The target, a DsrE family protein from Limnobacter: MNVIRVIFHVSDADKWPVALANVQNLLHAASDASSDVHLLANSGAVAFLNQASNQEQLQRMRNLTELGAQFLVCANSLKGHGISQDEVPEWMTIVPVGVLTLIDRQSQGFAYIKP

The starting binder, a 121-residue nanobody: QVQLVESGGGLVQAGDSLRLSCAASGLTFSTYRMGWFRQAPGREREFVASILGSRSVRYGTDSVKGRFAISRDNAKNTMYLQMNSLKPEDTAVYYCAALSLRSDGLEYDYWGQGTQVTVSS

Predicted starting complex, target first:
């Protein structure tokens, strides 16, 4: 069975619940196959890092990371929201330009899903 | 009936390498996601690396990525963690963990007893 490769694009903070649910379902459905499951956050999606009540979401994202998901955040979007890179959890990956990462993953055969 | 047993820990100097092993019994290794975690005194348990299949590898932080390499040998029911360029901050008890691919949960179901890695400066 071939590797499942997908990158989820989250650009609106209101979409995190559905995006995380989709990732969880995919990780469980891929039980017999290798998978590369990435999520790229840009634009308004990074704003959750500034919210005081983000601990439940952060814990869920950390749990999904431990199951193999990779969270990517756009450095330009962090700057635009006044978020220091030091405030990003170390288990997330900061990428210089989020849209270039989306292009790169799709050129590698990743499916693109925007919840 | 599932047992996970870590080995290969020890006391080393900064810059040294160690290879940890996790021997699994009571499970069909190829149907499990396997992971390494570590816990230093007074700190929360930290995710180090996970592997599913032959190429689905995830590392916990950039400082671990590039220095550590996770691998598995399904014929031997064994997972490995090659740790290179060790630093004092890598000092911890290292645990292997397993999660059935058919589980609905978000947390690993089975854990080993741990093996101590100590890196002196």
């Amino acid at each position: 069975m071939n590797v499942i490769r997908v990158i989820f694009h989250v650009s609106d903070a209101d979409k995190w619940p559905v995006a995380l649910a989709n990732v969880q379902n995919l990780l469980h459905a891929a039980s017999d196959a290798s998978s590369d499951v990435h999520l790229l956050a840009n634009s308004g999606a990074v704003a959750f890092l500034n919210q005081a009540s983000n601990q439940e979401q952060l814990q869920r994202m950390r749990n999904l990371t431990e199951l193999g998901a990779q969270f990517l955040v756009c450095a330009n979007s962090l700057k635009g929201h006044g978020i220091s890179q030091d405030e990003v959890p170390e288990w997330m990956t900061i990428v210089p330009v989020g849209v270039l990462t989306l292009i790169d993953r799709q050129s590698q055969g990743f499916a693109y899903i925007k919840p | 009936q599932v047992q996970l047993v870590e080995s290969g820990g020890g006391l080393v100097q900064a810059g040294d390498s160690l290879r940890l092993s996790c021997a699994a019994s009571g499970l069909t290794f190829s149907t499990y996601r396997m992971g390494w975690f570590r816990q230093a005194p007074g700190r929360e348990r930290e995710f180090v690396a996970s592997i599913l299949g032959s190429r689905s590898v995830r590392y916990g932080t950039d400082s671990v990525k590039g220095r550590f390499a996770i691998s598995r040998d399904n014929a031997k029911n064994t997972m490995y963690l090659q740790m290179n360029s060790l630093k004092p901050e890598d000092t911890a008890v290292y645990y292997c963990a397993a999660l059935s691919l058919r589980s609905d949960g978000l947390e690993y179901d089975y854990w080993g007893q741990g093996t101590q890695v100590t890196v002196s400066s």

The site centred on two helical stretches of the target, around Gln24 to His28 and Asn63 to Leu67, and on the loops following them. The nanobody's CDR3 lay against both helices, its CDR2 reached the loops, and its framework residues Phe37 and Phe47 rested against target Glu66. Residues are numbered sequentially along each chain, not by an antibody scheme.

None of these binders was made or tested, so every structure and outcome is a computed prediction. Each step altered the best design so far, called the parent sequence.

Step 1 was Asp104Tyr, and with this substitution the nanobody was predicted to bind worse. In CDR3, Asp104 had hydrogen-bonded through its backbone to target His28. The tyrosine variant could not be placed reliably on the target, so no new contacts were available to explain the decline.

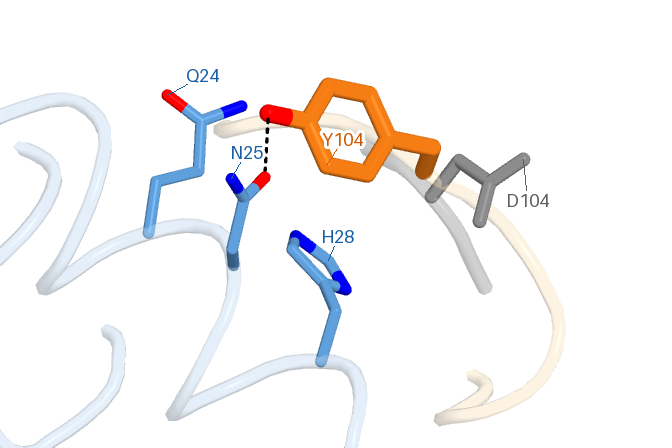
Asp104Tyr beside target Gln24, Asn25 and His28, with the old side chain in gray, the new one in orange and target residues in blue. These views use one predicted model apiece and draw its polar contacts as dashes; some don't hold up in repeat predictions, and the text doesn't count them.

In step 2, the Ser50Asn variant was predicted to bind better, and it became the parent sequence. The CDR2 serine had only grazed target Glu66 and Gly68, whereas the longer asparagine hydrogen-bonded to the backbone of target Leu67. The whole nanobody also shifted. Framework Arg43 and Arg45 formed salt bridges with target Glu90 and Glu66 respectively, binder Arg33 let go of Leu67, and binder Glu44 replaced Glu46 as the like charge near Glu90. The gain may have come from both the new bond and the new seating.

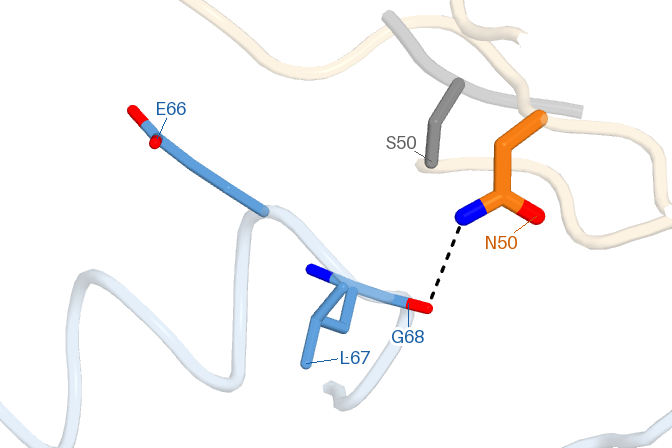
Ser50Asn with target Glu66, Leu67 and Gly68.

Step 3 set Leu99Phe against the parent sequence, and the parent was by far the better predicted binder. Leu99 in CDR3 had made only glancing contact with target Leu67, and phenylalanine left no dependable model of the complex. There may have been too little room for a rigid ring.

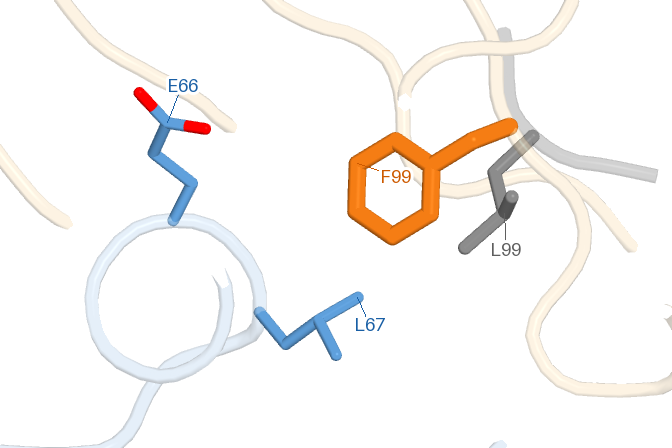
Leu99Phe with target Glu66 and Leu67.

Modelled with the target in step 4, Ser103Tyr seemed no different as a binder and was not kept. Both residues merely brushed target His28 from CDR3, so the ring found little to do. Binder Leu106 and Tyr108 lost some packing against the helix carrying target Leu67, at no evident cost.

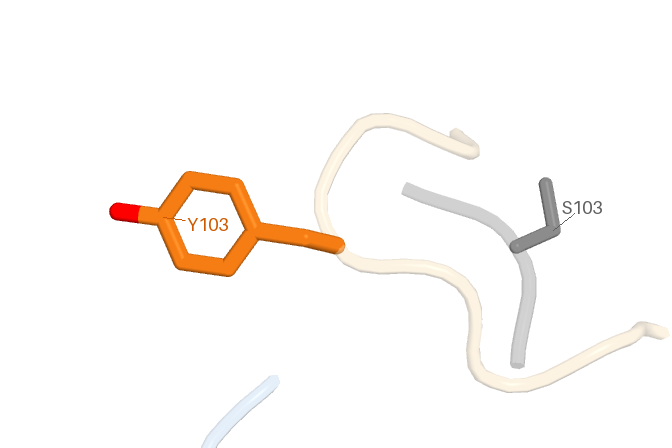
Ser103Tyr, with the old binder laid onto the new pose and no target residue close enough to draw.

With Arg55Lys in step 5, predicted affinity stayed about level, and the parent sequence stood. This CDR2 position hydrogen-bonded to target Ser34 through its backbone, which either positively charged residue could supply.

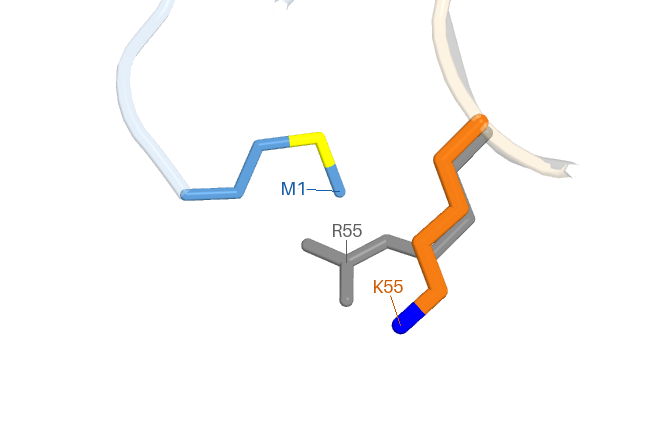
Arg55Lys with target Met1.

Given Asp104Ile in step 6, the nanobody was expected to bind far worse. Asp104 now only skimmed target Gln24 and His28, yet the isoleucine variant found no convincing position on the target. Since tyrosine had also fared poorly, the small, polar aspartate may have supported the shape of CDR3.

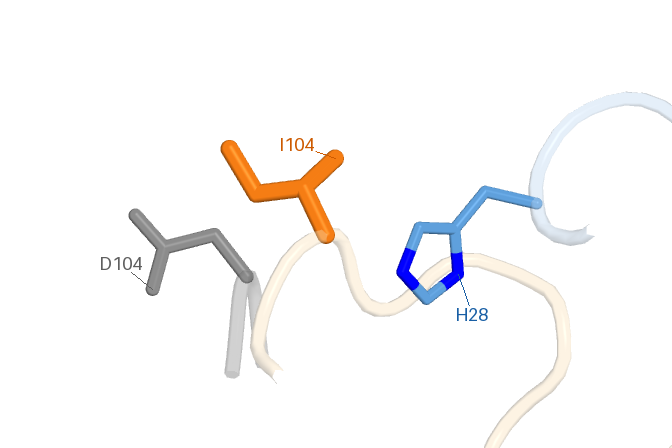
Asp104Ile with target His28.

The Tyr59Phe variant of step 7 was predicted to bind worse. Neither residue kept a steady contact with the target, but their CDR2 neighbours lost hydrogen bonds: Val57 to target Ser34, and Arg58 to the backbone of target Leu67. The tyrosine hydroxyl perhaps helped indirectly by positioning this stretch.

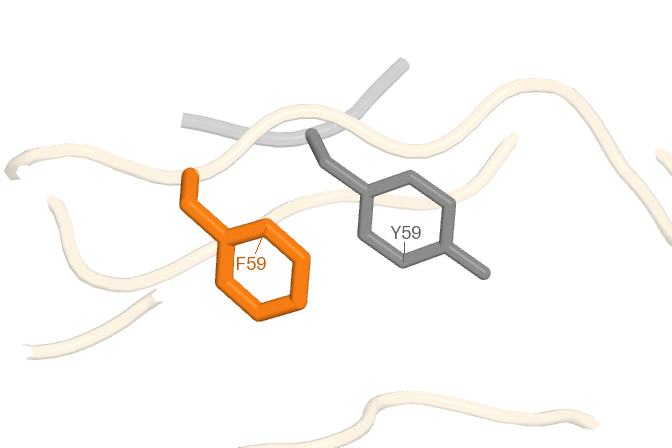
Tyr59Phe, with no target residue close enough to draw.

Step 8 compared Arg58Lys + Ser103Gly with the parent sequence, and the prediction strongly favored the parent. Binder Arg58 had hydrogen-bonded to target Ser35 and to the backbones of target Leu27 and Leu67. Lysine, lacking arginine's broad polar tip, stayed against Leu27 and Gly68 but kept only the bond to Ser35. Binder Val57 also lost its bond to target Ser34, and binder Lys65 its salt bridge to target Asp36. Gly103 grazed target His28 as serine had, but it may have loosened CDR3, so neither substitution could be blamed alone.

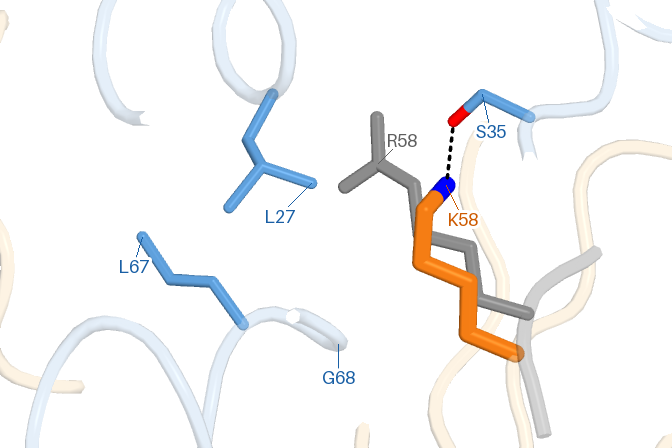
Arg58Lys with target Leu27, Ser35, Leu67 and Gly68.

In step 9, the modelled Arg55Lys + Gly105Asn variant appeared to be a stronger binder, and both substitutions were carried forward. Lys55 kept the backbone bond to target Ser34, and Asn105 in CDR3 made as little contact with target His28 as glycine had. Elsewhere, the backbone of binder Gly60 gained a hydrogen bond to target Gln70, while binder Leu106 and Tyr108 lost some packing. Arg55Lys alone had been neutral, which pointed to Asn105 or the combination, though the local contacts offered no clear reason.

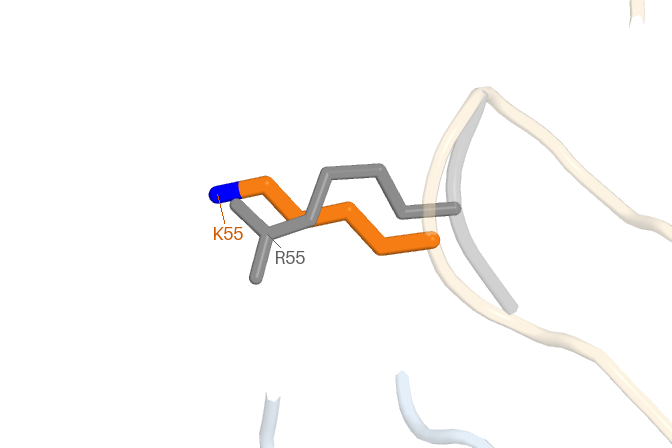
Arg55Lys, with no target residue near enough to show.

For Leu106Thr in step 10, computed affinity fell sharply. The CDR3 leucine had nestled against target Gln24, Asn63 and Leu67, spanning both helices. Threonine still reached both and even hydrogen-bonded to Asn63, while binder Asp104 gained a backbone bond to Gln24. However, binder Glu44 lost contacts with target Glu90, and binder Val57 lost its backbone pairing with target Ser35. A smaller, more polar residue probably seated the nanobody less well, despite the added bonds.

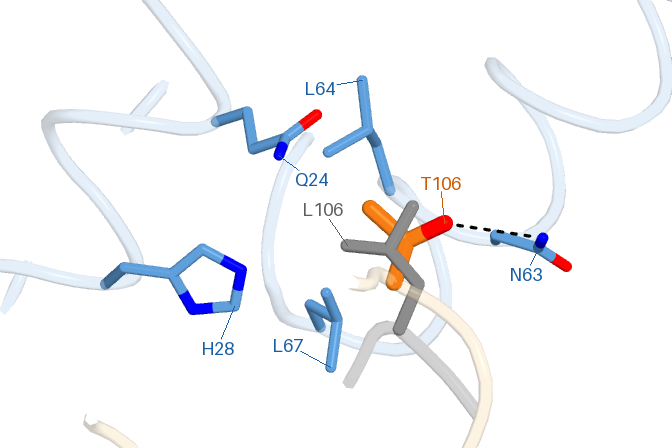
Leu106Thr among target Gln24, His28, Asn63, Leu64 and Leu67.

Given Asn105Asp in step 11, the nanobody was predicted to bind much as before, and asparagine stayed. Its faint contact with target His28 disappeared with aspartate, suggesting that neither this contact nor a negative charge here mattered much.

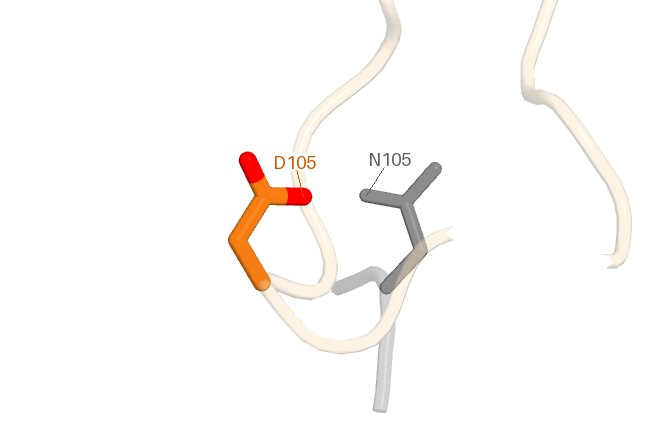
Asn105Asp, with no target residue close enough to draw.

The Ser56Thr variant of step 12 was expected to bind far worse. In CDR2, Ser56 had fitted against target Asp32 and Ala33 and hydrogen-bonded to the backbones of target Ser31 and Ala33. Threonine retained only the bond to Ser31. Binder Lys55 and Val57 also lost their backbone bonds to this target loop, and new contacts from binder Arg33 and Tyr108 did not compensate. One extra methyl group was apparently enough to disturb a close fit.

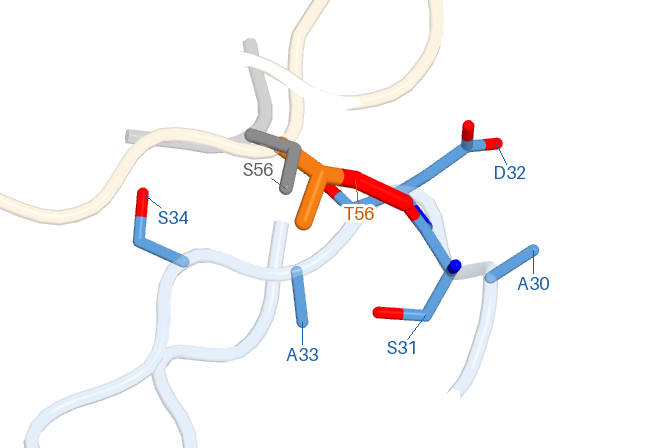
Ser56Thr beside the target loop from Ala30 to Ser34.

Step 13 tried Asp104Tyr + Tyr108Phe, and the parent sequence was much the better predicted binder. In the parent's CDR3, Asp104 lightly touched target His28, while Tyr108 leaned on target Glu66 and hydrogen-bonded to its backbone. The variant gave no trustworthy complex. Phenylalanine lacks the hydroxyl for that bond, but Asp104Tyr had already hurt an earlier parent, so their shares were unclear.

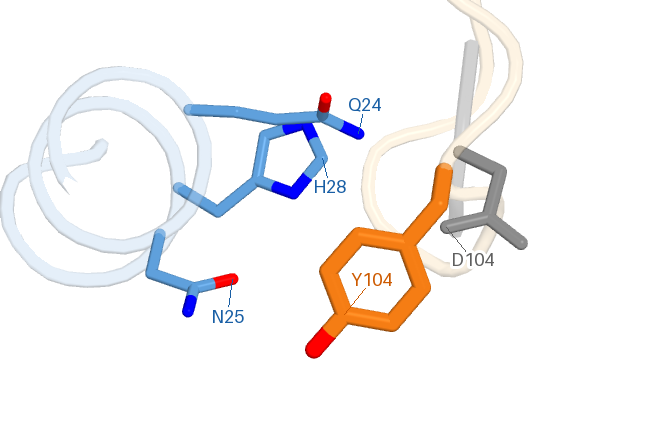
Asp104Tyr with target Gln24, Asn25 and His28.

Modelled in step 14, Ser56Glu looked like a far weaker binder. Where serine had bonded to target Ser31 and Ala33, glutamate held no lasting contact. Binder Val57 lost its pairing with target Ser35, and binder Glu44 its packing against target Glu90. As with threonine, size was a likely problem, possibly compounded by repulsion from target Asp32.

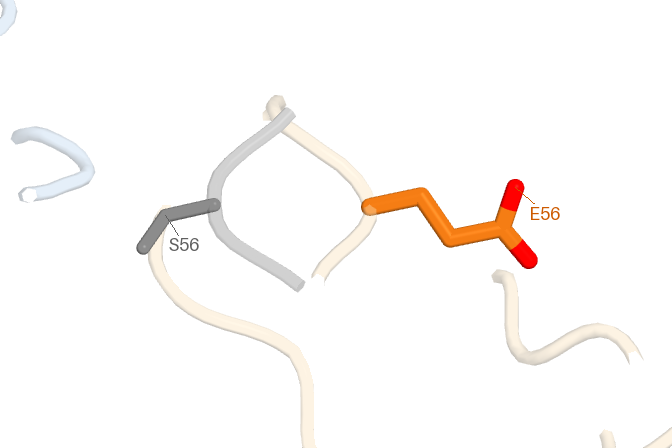
Ser56Glu, with the old binder laid onto the new pose and no target residue near enough to show.

With Leu106Met + Tyr108Phe in step 15, predicted affinity dropped steeply. Binder Leu106 had bridged the target helices and Tyr108 had bonded to target Glu66, but the variant's placement was too uncertain to read contacts from. A more flexible methionine, the missing hydroxyl or both could have been responsible.

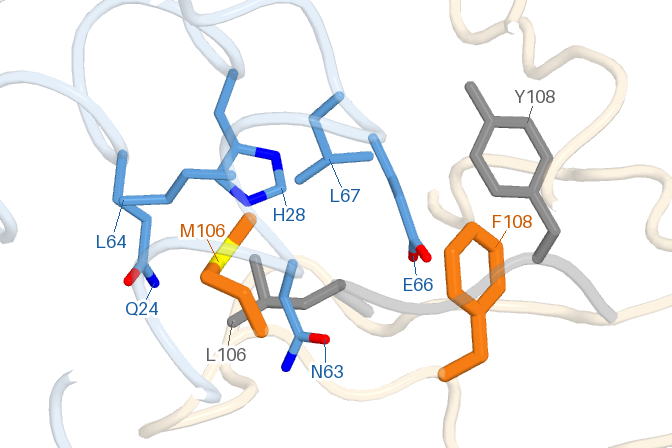
Leu106Met + Tyr108Phe with target Gln24, His28, Asn63, Leu64, Glu66 and Leu67.

Given Arg58Tyr in step 16, the nanobody was expected to bind better, and the substitution was kept. Tyrosine gave up arginine's hydrogen bonds but stayed against target Leu27 and Gly68 and added packing with target Ser35 and Val37. Binder Arg33 gained a bond to the Leu27 backbone. Binder Ser56 traded contacts with target Asp32 and Ala33 for new ones with Ala30 and Ser31, and binder Lys55 lost its bond to target Ser34. A broad ring plausibly filled this partly hydrophobic patch better than a slender, charged chain.

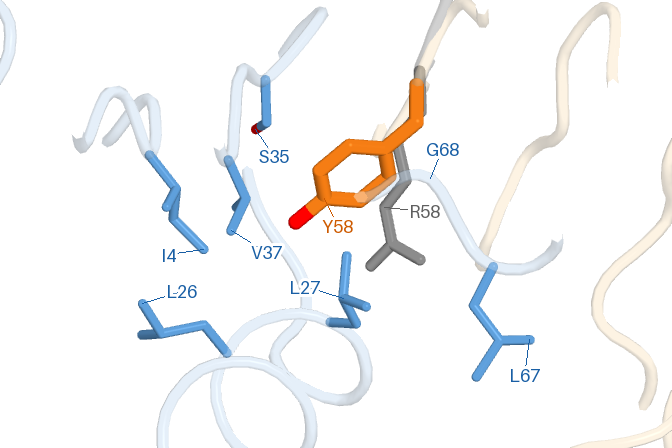
Arg58Tyr among target Ile4, Leu26, Leu27, Ser35, Val37, Leu67 and Gly68.

The best design overall carried Ser50Asn + Arg55Lys + Arg58Tyr + Gly105Asn. It was predicted to bind far better than the starting nanobody, with moderate confidence in the modelled interface.

Its sequence: QVQLVESGGGLVQAGDSLRLSCAASGLTFSTYRMGWFRQAPGREREFVANILGSKSVYYGTDSVKGRFAISRDNAKNTMYLQMNSLKPEDTAVYYCAALSLRSDNLEYDYWGQGTQVTVSS

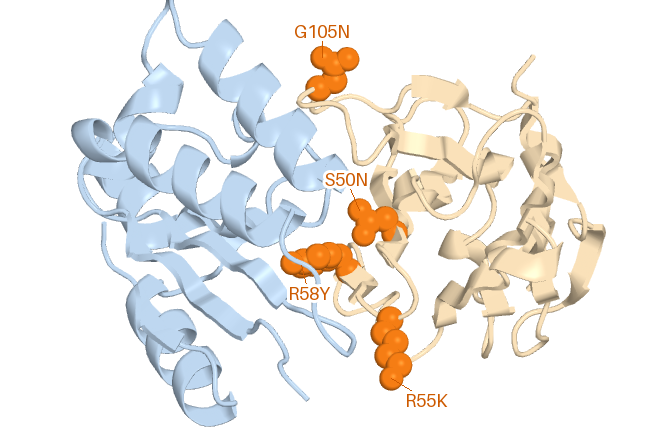
The final complex, with the target in pale blue, the binder in pale orange and the side chains that differ from the start as orange spheres.

Against this target, the predictions favored a CDR2 fitted closely to exposed backbone. That meant Asn50 reaching target Leu67, a small serine at 56 beside target Ser31, and the Val57 backbone paired with target Ser35. They also favored an aromatic Tyr58 against target Leu27 and Val37, and tyrosine over phenylalanine at 59. In CDR3 they preferred a hydrophobic Leu106 across the helices and retained Tyr108 at target Glu66, although that tyrosine was never changed alone. Around this core, binder Arg43, Glu44, Arg45 and Lys65 made salt bridges with target Glu90, Arg62, Glu66 and Asp36 respectively.

Binder positions 55, 103 and 105 tolerated some variation. The predictions disfavored larger residues at 56, phenylalanine at 99, bulky replacements for Asp104 and a small polar residue at 106. Extra hydrogen bonds were a poor guide on their own, since at both 58 and 106 the preferred side chain was one that made none.